# Design review of an antibody Fv against a Streptomyces DJ-1/PfpI family protein

The target is a DJ-1/PfpI family protein from Streptomyces, possibly just one domain of it. The site is a short strand and its flanking loops, which lead into a tail rich in proline and arginine. All structures described here, and every gain, loss or lack of effect, are computed rather than measured.

Target sequence: MAQRTVLLILFDGVQSLDVTGPLEVFAGAELQAPGSYGIRTASLDGAPVRTSSGLTLAPDTSLAAAPAPHTLLVPRRPGAPGARPPP

Starting Fv: VH: EVQLVESGAEVKKPGSSVKVSCMASGGSIAYYPISWVRQAPGQGLEWMGGIIPEDDKTNYAQKFQGRVTITADASTSTVYMELSSLRSEDTAVYYCARLFEIIYDGETTYLPFVWGQGTTVTVSS VL: QSALTQPASLSGSPGQSITISCSGSSSDFGGYDYVSWYQQHPGKAPKLIIYDEPWLLSGVSDRLSGSKSGTTASLTISGLQAEDEADYYCSSGGSDGGEVFGGGTKLTVL

In silico complex, binder last:
Amino acid sequence: MAQRTVLLILFDGVQSLDVTGPLEVFAGAELQAPGSYGIRTASLDGAPVRTSSGLTLAPDTSLAAAPAPHTLLVPRRPGAPGARPPP
Amino acid sequence: EVQLVESGAEVKKPGSSVKVSCMASGGSIAYYPISWVRQAPGQGLEWMGGIIPEDDKTNYAQKFQGRVTITADASTSTVYMELSSLRSEDTAVYYCARLFEIIYDGETTYLPFVWGQGTTVTVSS
Amino acid sequence: QSALTQPASLSGSPGQSITISCSGSSSDFGGYDYVSWYQQHPGKAPKLIIYDEPWLLSGVSDRLSGSKSGTTASLTISGLQAEDEADYYCSSGGSDGGEVFGGGTKLTVL
């Protein structure tokens, strides 16, 4: 029933703050205006992932099973290639 | 799962107008930007314009400004693209596409993700 | 109209790697815009296959990768297969809500 859906991508090595920060932002928005956002998490195959700090996070769904979201939120991977600087 | 279904093929005379519909099934279009992209035979993809159905805000490519009108009907989950003053050069496949928002490392972009099957419009005398 | 320049055609043999380039002006790739790539088989709608990094919509294929450096973006397909034969388009989204597409590259697998 949410007006805007957010799918947050989880992967092995994700930094937990890059997950929890956005989650708190959208949870806060939903608290202020119920029904505004539907946030879910997904990993590629739906399996739990291990954060870079050692937490285990269980996603809501696999990427393949997730409905097309309004917003796809992708945390930056640690050690992203240096050959791709911001323009 | 959302699918976009476009209206059927059209054959038009030069100088006339065409109105192509794009209906969402399995979901609503109210909160998603919709773009129209065309492709002339043997040619590449060309963005024509888009609409944010929630507030009816439109944006048109300069090439089509004044000839294209994009509208939405949220009650039927349908977006329309009307192209007027048709010429033979307007012969193309017309696609609607639903965009989604991608936020990557704090950067936001919009990408066409779900595409309609395309509507062939042929303009011939 | 913005000019994202792609080679008109490229060819490769099964098993090889091929790289499709997409060159723009600094105004096309200035700021922090990310480049996307679309695959289009004959008679089909375009399909978003990759968003730069990480891989967003390619499903399970790790044969595709994208990169961007300066005003050039690249799509690399390793382990070329017959089903990779298609037209490929790069795109950049502008802050004005417009889409900018490259001219397209016809990839032939020989």

Numbering is sequential along each chain. H: and L: mark the binder's heavy and light chains, and unprefixed residues are the target's.

At the start, CDR-H3 lies along the target strand, with H:Glu101 and H:Ile103 pairing backbone to backbone with His70, Leu72 and Val74. Salt bridges join H:Glu54 to Arg4, H:Asp105 to Arg76 and L:Asp52 to Arg84. Each variant is compared with the working design, the best one so far.

1. H:Y32W/H:E101D/H:I103L scores below the starting design. H:Tyr32 rests against His70, while H:Glu101 and H:Ile103 pair with the strand and both contact Thr71. The variant has no reliable modelled pose. A shorter acid or differently branched side chain may fit the strand poorly, but the replacements cannot be judged separately here.

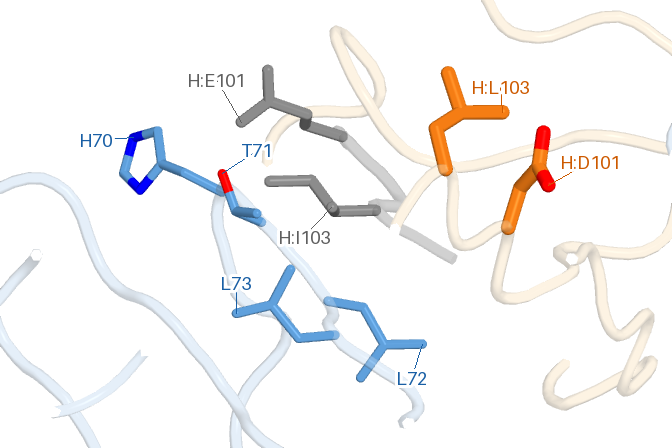
H:I103L and H:E101D beside His70, Thr71, Leu72 and Leu73, with old side chains in gray, new ones in orange and target residues in blue. Only one of the repeated predictions is pictured each time, with dashes for its possible hydrogen bonds; the text counts only contacts that most of the models share.

2. With H:E107Y/L:Y34F/L:P54L, predicted affinity rises. In CDR-H3, H:Glu107 has no steady contact, whereas tyrosine lies against Arg84, Pro85 and Pro86 and hydrogen-bonds to the Arg84 backbone. L:Phe34 stays out of contact, and L:Leu54 only grazes Leu63 and Arg77. Aromatic rings stack well on proline, making the tyrosine the likeliest contributor, though it is not tested alone. This becomes the working design.

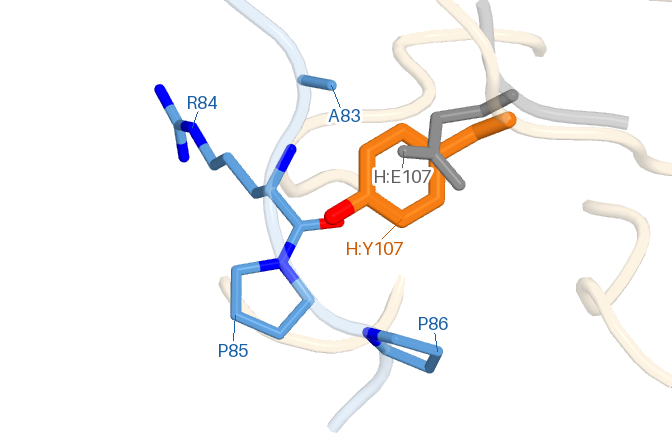
H:E107Y with Ala83, Arg84, Pro85 and Pro86.

3. H:Y32F/H:Y107F/L:L56Y underperforms in silico. Lacking the hydroxyl, H:Phe107 loses the Arg84 hydrogen bond and keeps only Pro85. H:Phe32 adds Pro69 to its His70 contact, and L:Tyr56 meets Leu44 where leucine brushed Leu63. A looser hold on the tail may be responsible, but the whole pose also moves.

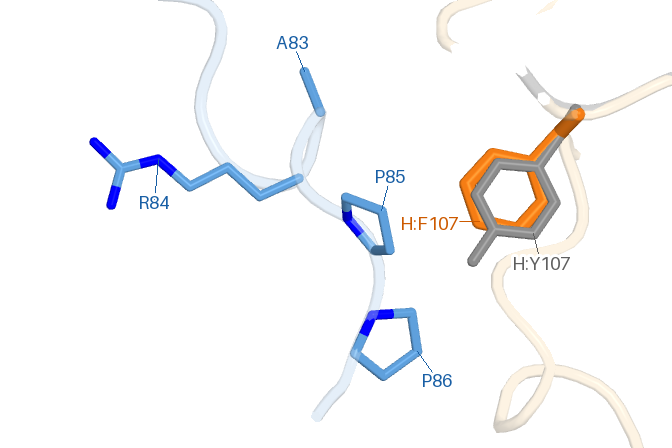
H:Y107F with Ala83, Arg84, Pro85 and Pro86.

4. The modelled interaction gets weaker with H:Y104F/L:G30D/L:L56D. In the working design, H:Tyr104 covers Val74, Pro75 and Arg76, L:Gly30 has no steady contact, and L:Leu56 skims Leu63. No dependable pose emerges, so the lost hydroxyl cannot be distinguished from the added negative charges as a cause.

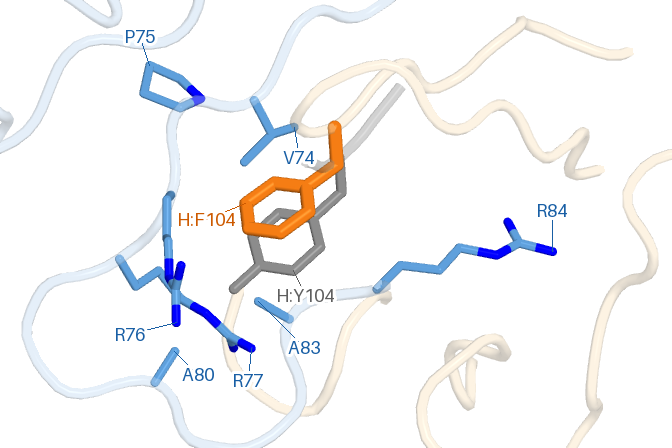
H:Y104F among Val74, Pro75, Arg76, Arg77, Ala80, Ala83 and Arg84.

5. Predicted affinity falls with H:F113T alone. The CDR-H3 phenylalanine sits against Ala68, and the smaller threonine makes no lasting contact. The pose moves, L:Leu56 meets Leu44, and H:Tyr107 loses Pro85 and its Arg84 hydrogen bond. The large ring probably helps seat the whole loop.

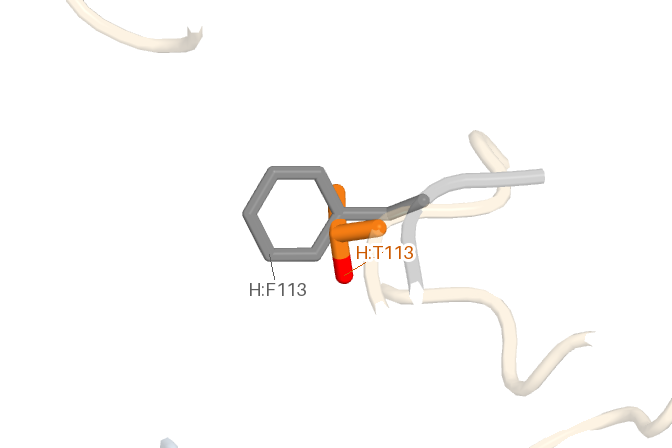
H:F113T, with the earlier binder laid onto the new pose and no target residue near enough to draw.

6. L:G31D/L:L56S/L:E99Q scores level with the working design, which is retained. L:Asp31 gives up glycine's faint touch on Arg84, L:Ser56 skims Leu63 as leucine does, and L:Gln99 remains out of contact. These peripheral positions appear to contribute little.

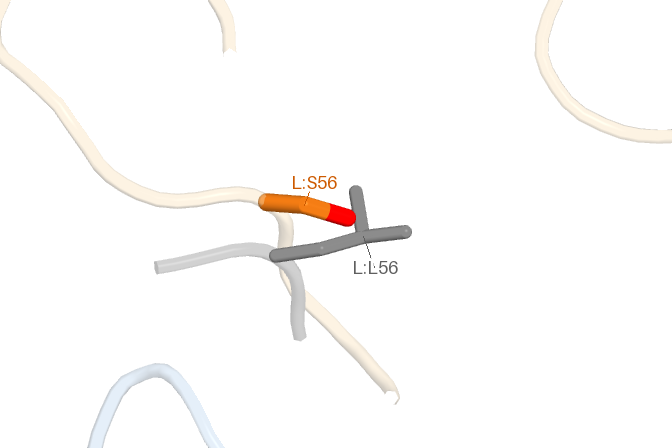
L:L56S, with no target residue near enough to draw.

7. Predicted affinity is about the same with L:G31Y/L:L57Y, and neither replacement is kept. L:Tyr31 extends a glancing contact from Arg84 to Pro85 and Pro87, while L:Tyr57 trades leucine's packing on Leu63 for light contact with Leu63 and Ala64. H:Tyr104 gains Ala83 and H:Tyr107 loses its hydrogen bond. The new rings seem to bury too little surface to help.

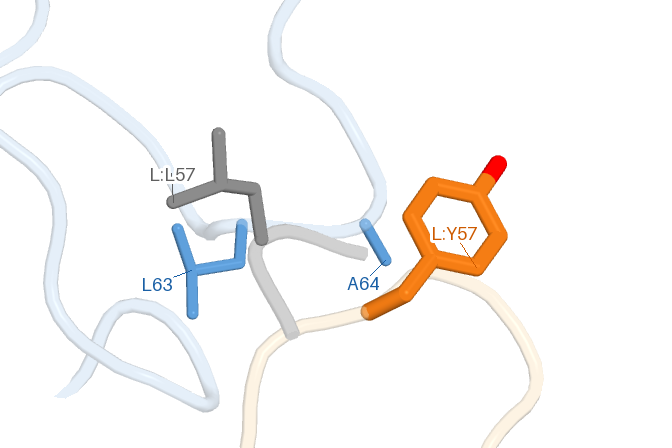
L:L57Y near Leu63 and Ala64, with the earlier binder laid onto the new pose.

8. L:G30M leaves the modelled interaction essentially unchanged and is set aside. Neither residue makes steady contact from this CDR-L1 position. The H:Tyr107 hydrogen bond to Arg84 again disappears without penalty, suggesting that it is dispensable.

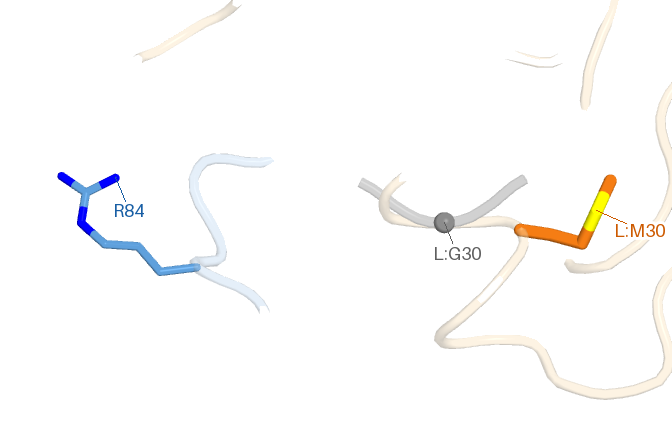
L:G30M near Arg84.

9. H:L111M/L:D33S outperforms the working design in silico and takes its place. Neither position, in CDR-H3 and CDR-L1 respectively, holds the target before or after. H:Tyr104 gains Ala83, and H:Tyr107 loses its Arg84 hydrogen bond. The same exchange accompanies no gain in variant 7, so the contacts do not explain this result.

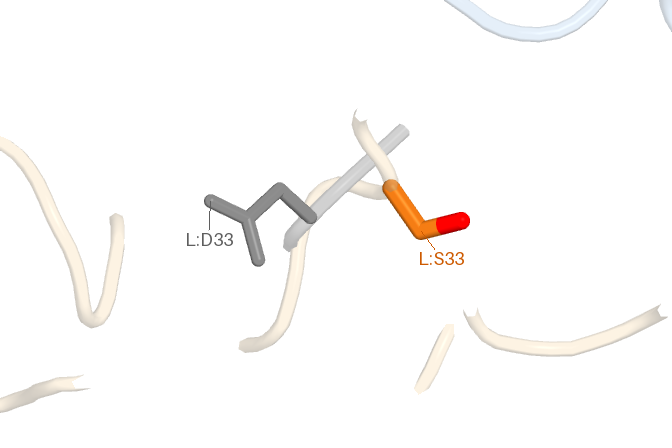
L:D33S, with no target residue near enough to draw.

10. With H:A30S, predicted affinity holds steady, and alanine stays. Neither side chain engages the target from this CDR-H1 position. Elsewhere, L:Tyr32 settles against Ala83 and Arg84 and L:Trp55 against Leu44, with no net benefit.

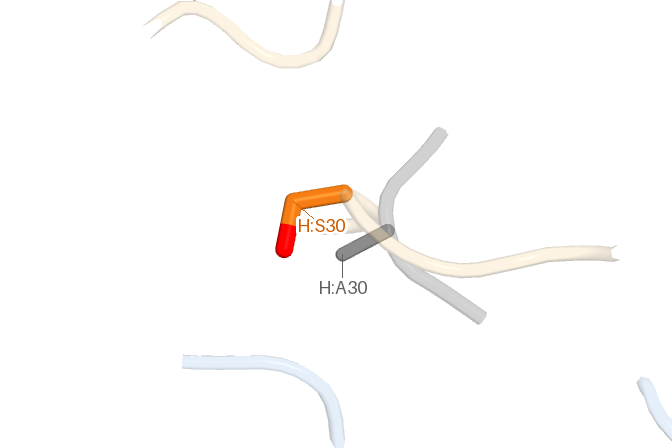
H:A30S, with no target residue near enough to draw.

11. Predicted affinity is lower with L:Y32E. The CDR-L1 tyrosine lightly touches the stretch from Pro81 to Arg84, whereas glutamate finds no steady partner despite that arginine. The pose changes, and H:Tyr104, H:Asp105 and H:Tyr107 all lose contact with Ala83. The ring may support the tail against CDR-H3 in a way a flexible acid cannot.

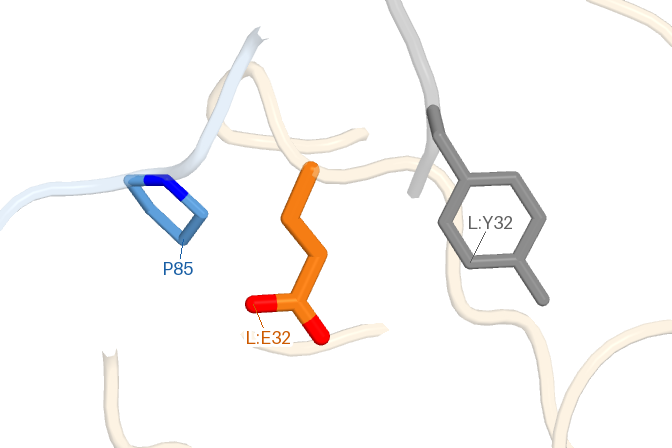
L:Y32E near Pro85, with the earlier binder laid onto the new pose.

12. H:Y31R/H:E54N/H:R98T scores far below the working design. The replacements remove a tyrosine that contacts Gln3, Arg4 and His70, the acid paired with Arg4, and an arginine at the edge of Ala68. The variant cannot be placed with confidence. Adding positive charge near Arg4 while removing its partner is plausibly unfavorable, though no replacement is isolated.

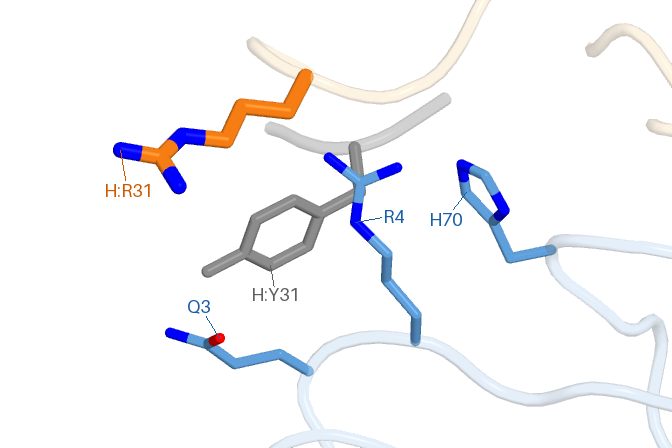
H:Y31R with Gln3, Arg4 and His70, the variant laid onto the earlier design's pose.

13. The modelled interaction gets much weaker with H:E101H/L:L56E/L:L57I. Beforehand, H:Glu101 pairs with the strand and hydrogen-bonds to Thr71, while L:Leu56 and L:Leu57 now rest on Arg77 and Phe11. Afterwards there is no trustworthy pose. This echoes variant 1, which replaces H:Glu101, and variant 4, which puts an acid at L:56, so either replacement could contribute.

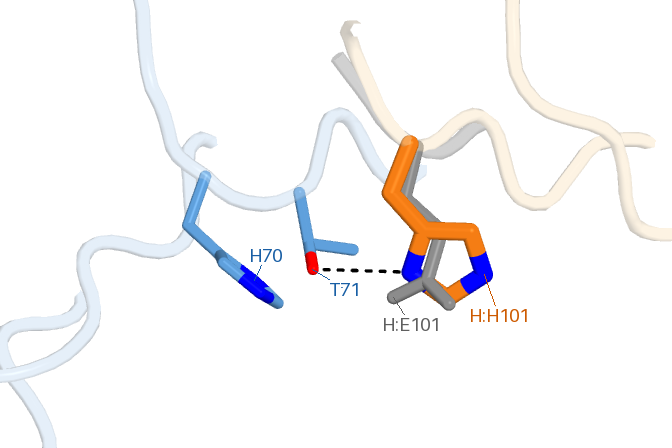
H:E101H beside His70 and Thr71.

14. H:Y104A performs about as well as the working design in silico and is not adopted. Tyrosine spans Val74, Pro75, Arg76 and Ala83 and hydrogen-bonds to the Pro81 backbone, while alanine retains only Val74. The pose adjusts, and H:Tyr107 loses Ala83 and Pro85. The contacts do not explain this tolerance, but it argues against blaming H:Y104F for variant 4.

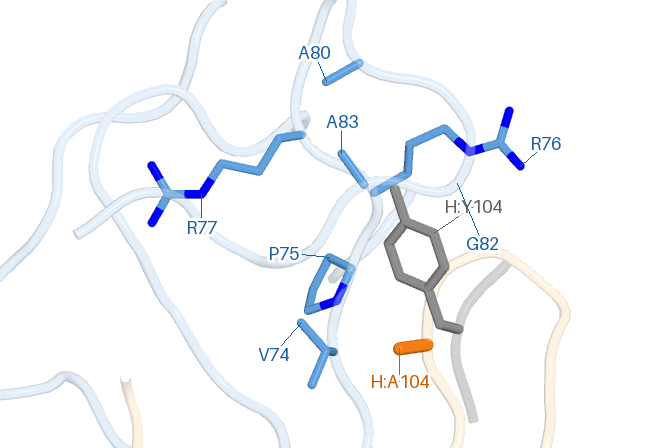
H:Y104A among Val74, Pro75, Arg76, Arg77, Ala80, Gly82 and Ala83.

15. On its own, H:I103L lowers predicted affinity. Leucine preserves the Thr71 contact and the backbone bonds to Leu72 and Val74. H:Asp105 gains a salt bridge to Arg76, but H:Tyr104 loses Ala83 and H:Tyr107 loses Ala83 and Pro85. Beta-branched isoleucine favors an extended backbone and may better position the rest of the loop. This replacement could account for part of the loss in variant 1.

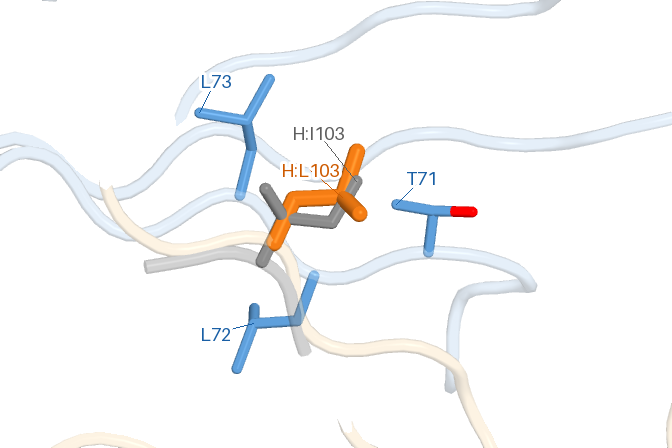
H:I103L beside Thr71, Leu72 and Leu73.

16. Predicted affinity rises sharply with H:F100T, which becomes the working design. Phenylalanine leans on Leu72, whereas threonine fits against Pro69 and Thr71 and hydrogen-bonds to the Pro69 backbone. H:Arg98 gains a hydrogen bond to the Ala68 backbone, H:Ile103 reaches Leu73, and L:Tyr32 rests on Ala83. A small, beta-branched side chain with a hydroxyl probably lets CDR-H3 sit closer to the start of the strand.

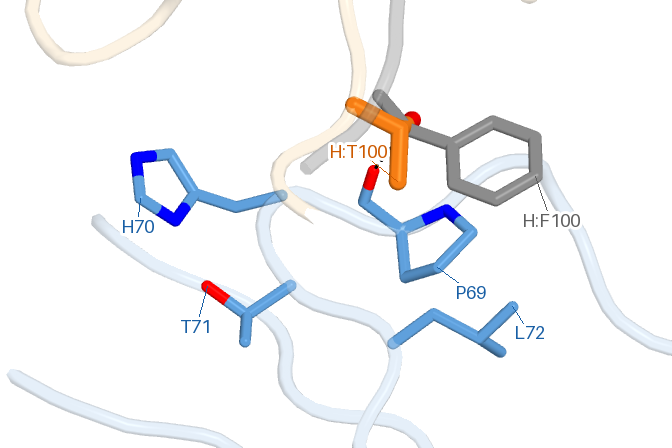
H:F100T with Pro69, His70, Thr71 and Leu72.

The best design is variant 16, which carries H:F100T/H:E107Y/H:L111M/L:D33S/L:Y34F/L:P54L. Its predicted affinity is far higher than that of the starting Fv, and its interface is modelled with confidence.

Final Fv: VH: EVQLVESGAEVKKPGSSVKVSCMASGGSIAYYPISWVRQAPGQGLEWMGGIIPEDDKTNYAQKFQGRVTITADASTSTVYMELSSLRSEDTAVYYCARLTEIIYDGYTTYMPFVWGQGTTVTVSS VL: QSALTQPASLSGSPGQSITISCSGSSSDFGGYSFVSWYQQHPGKAPKLIIYDELWLLSGVSDRLSGSKSGTTASLTISGLQAEDEADYYCSSGGSDGGEVFGGGTKLTVL

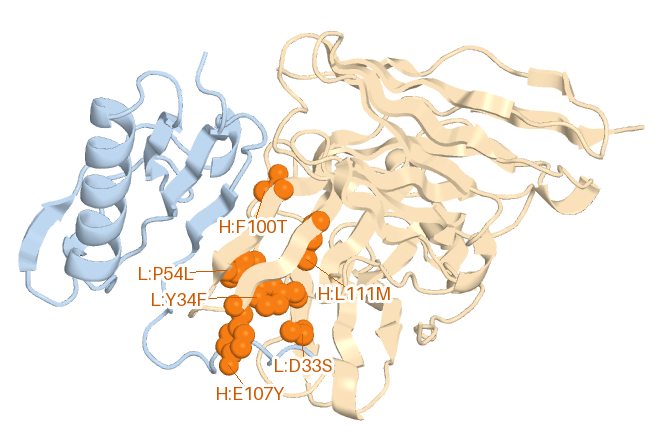
The final complex, with the target in pale blue, the binder in pale orange and side chains that differ from the start as orange spheres.

The predictions favor a CDR-H3 that pairs with the target backbone from His70 to Val74. The clearest preferences are threonine over phenylalanine at H:100, isoleucine over leucine at H:103, and a large ring at H:113 against Ala68 and Pro69. Along the tail, they favor tyrosine at L:32 and probably at H:107, where packing seems to matter more than the hydrogen bond. H:Glu101 at Thr71 and H:Tyr31 at Gln3 and Arg4 look worth keeping, although they are only replaced in combination. H:Ile102 on Leu72 and H:Asp105 at Arg76 also form part of the interface but are untested.

The models argue against shrinking H:113 or putting an acid at L:32. More tentatively, they disfavor an acid at L:56 and positive charge facing Arg4. H:30, L:30, L:31 and even the well-connected H:104 accept some replacements with little predicted effect.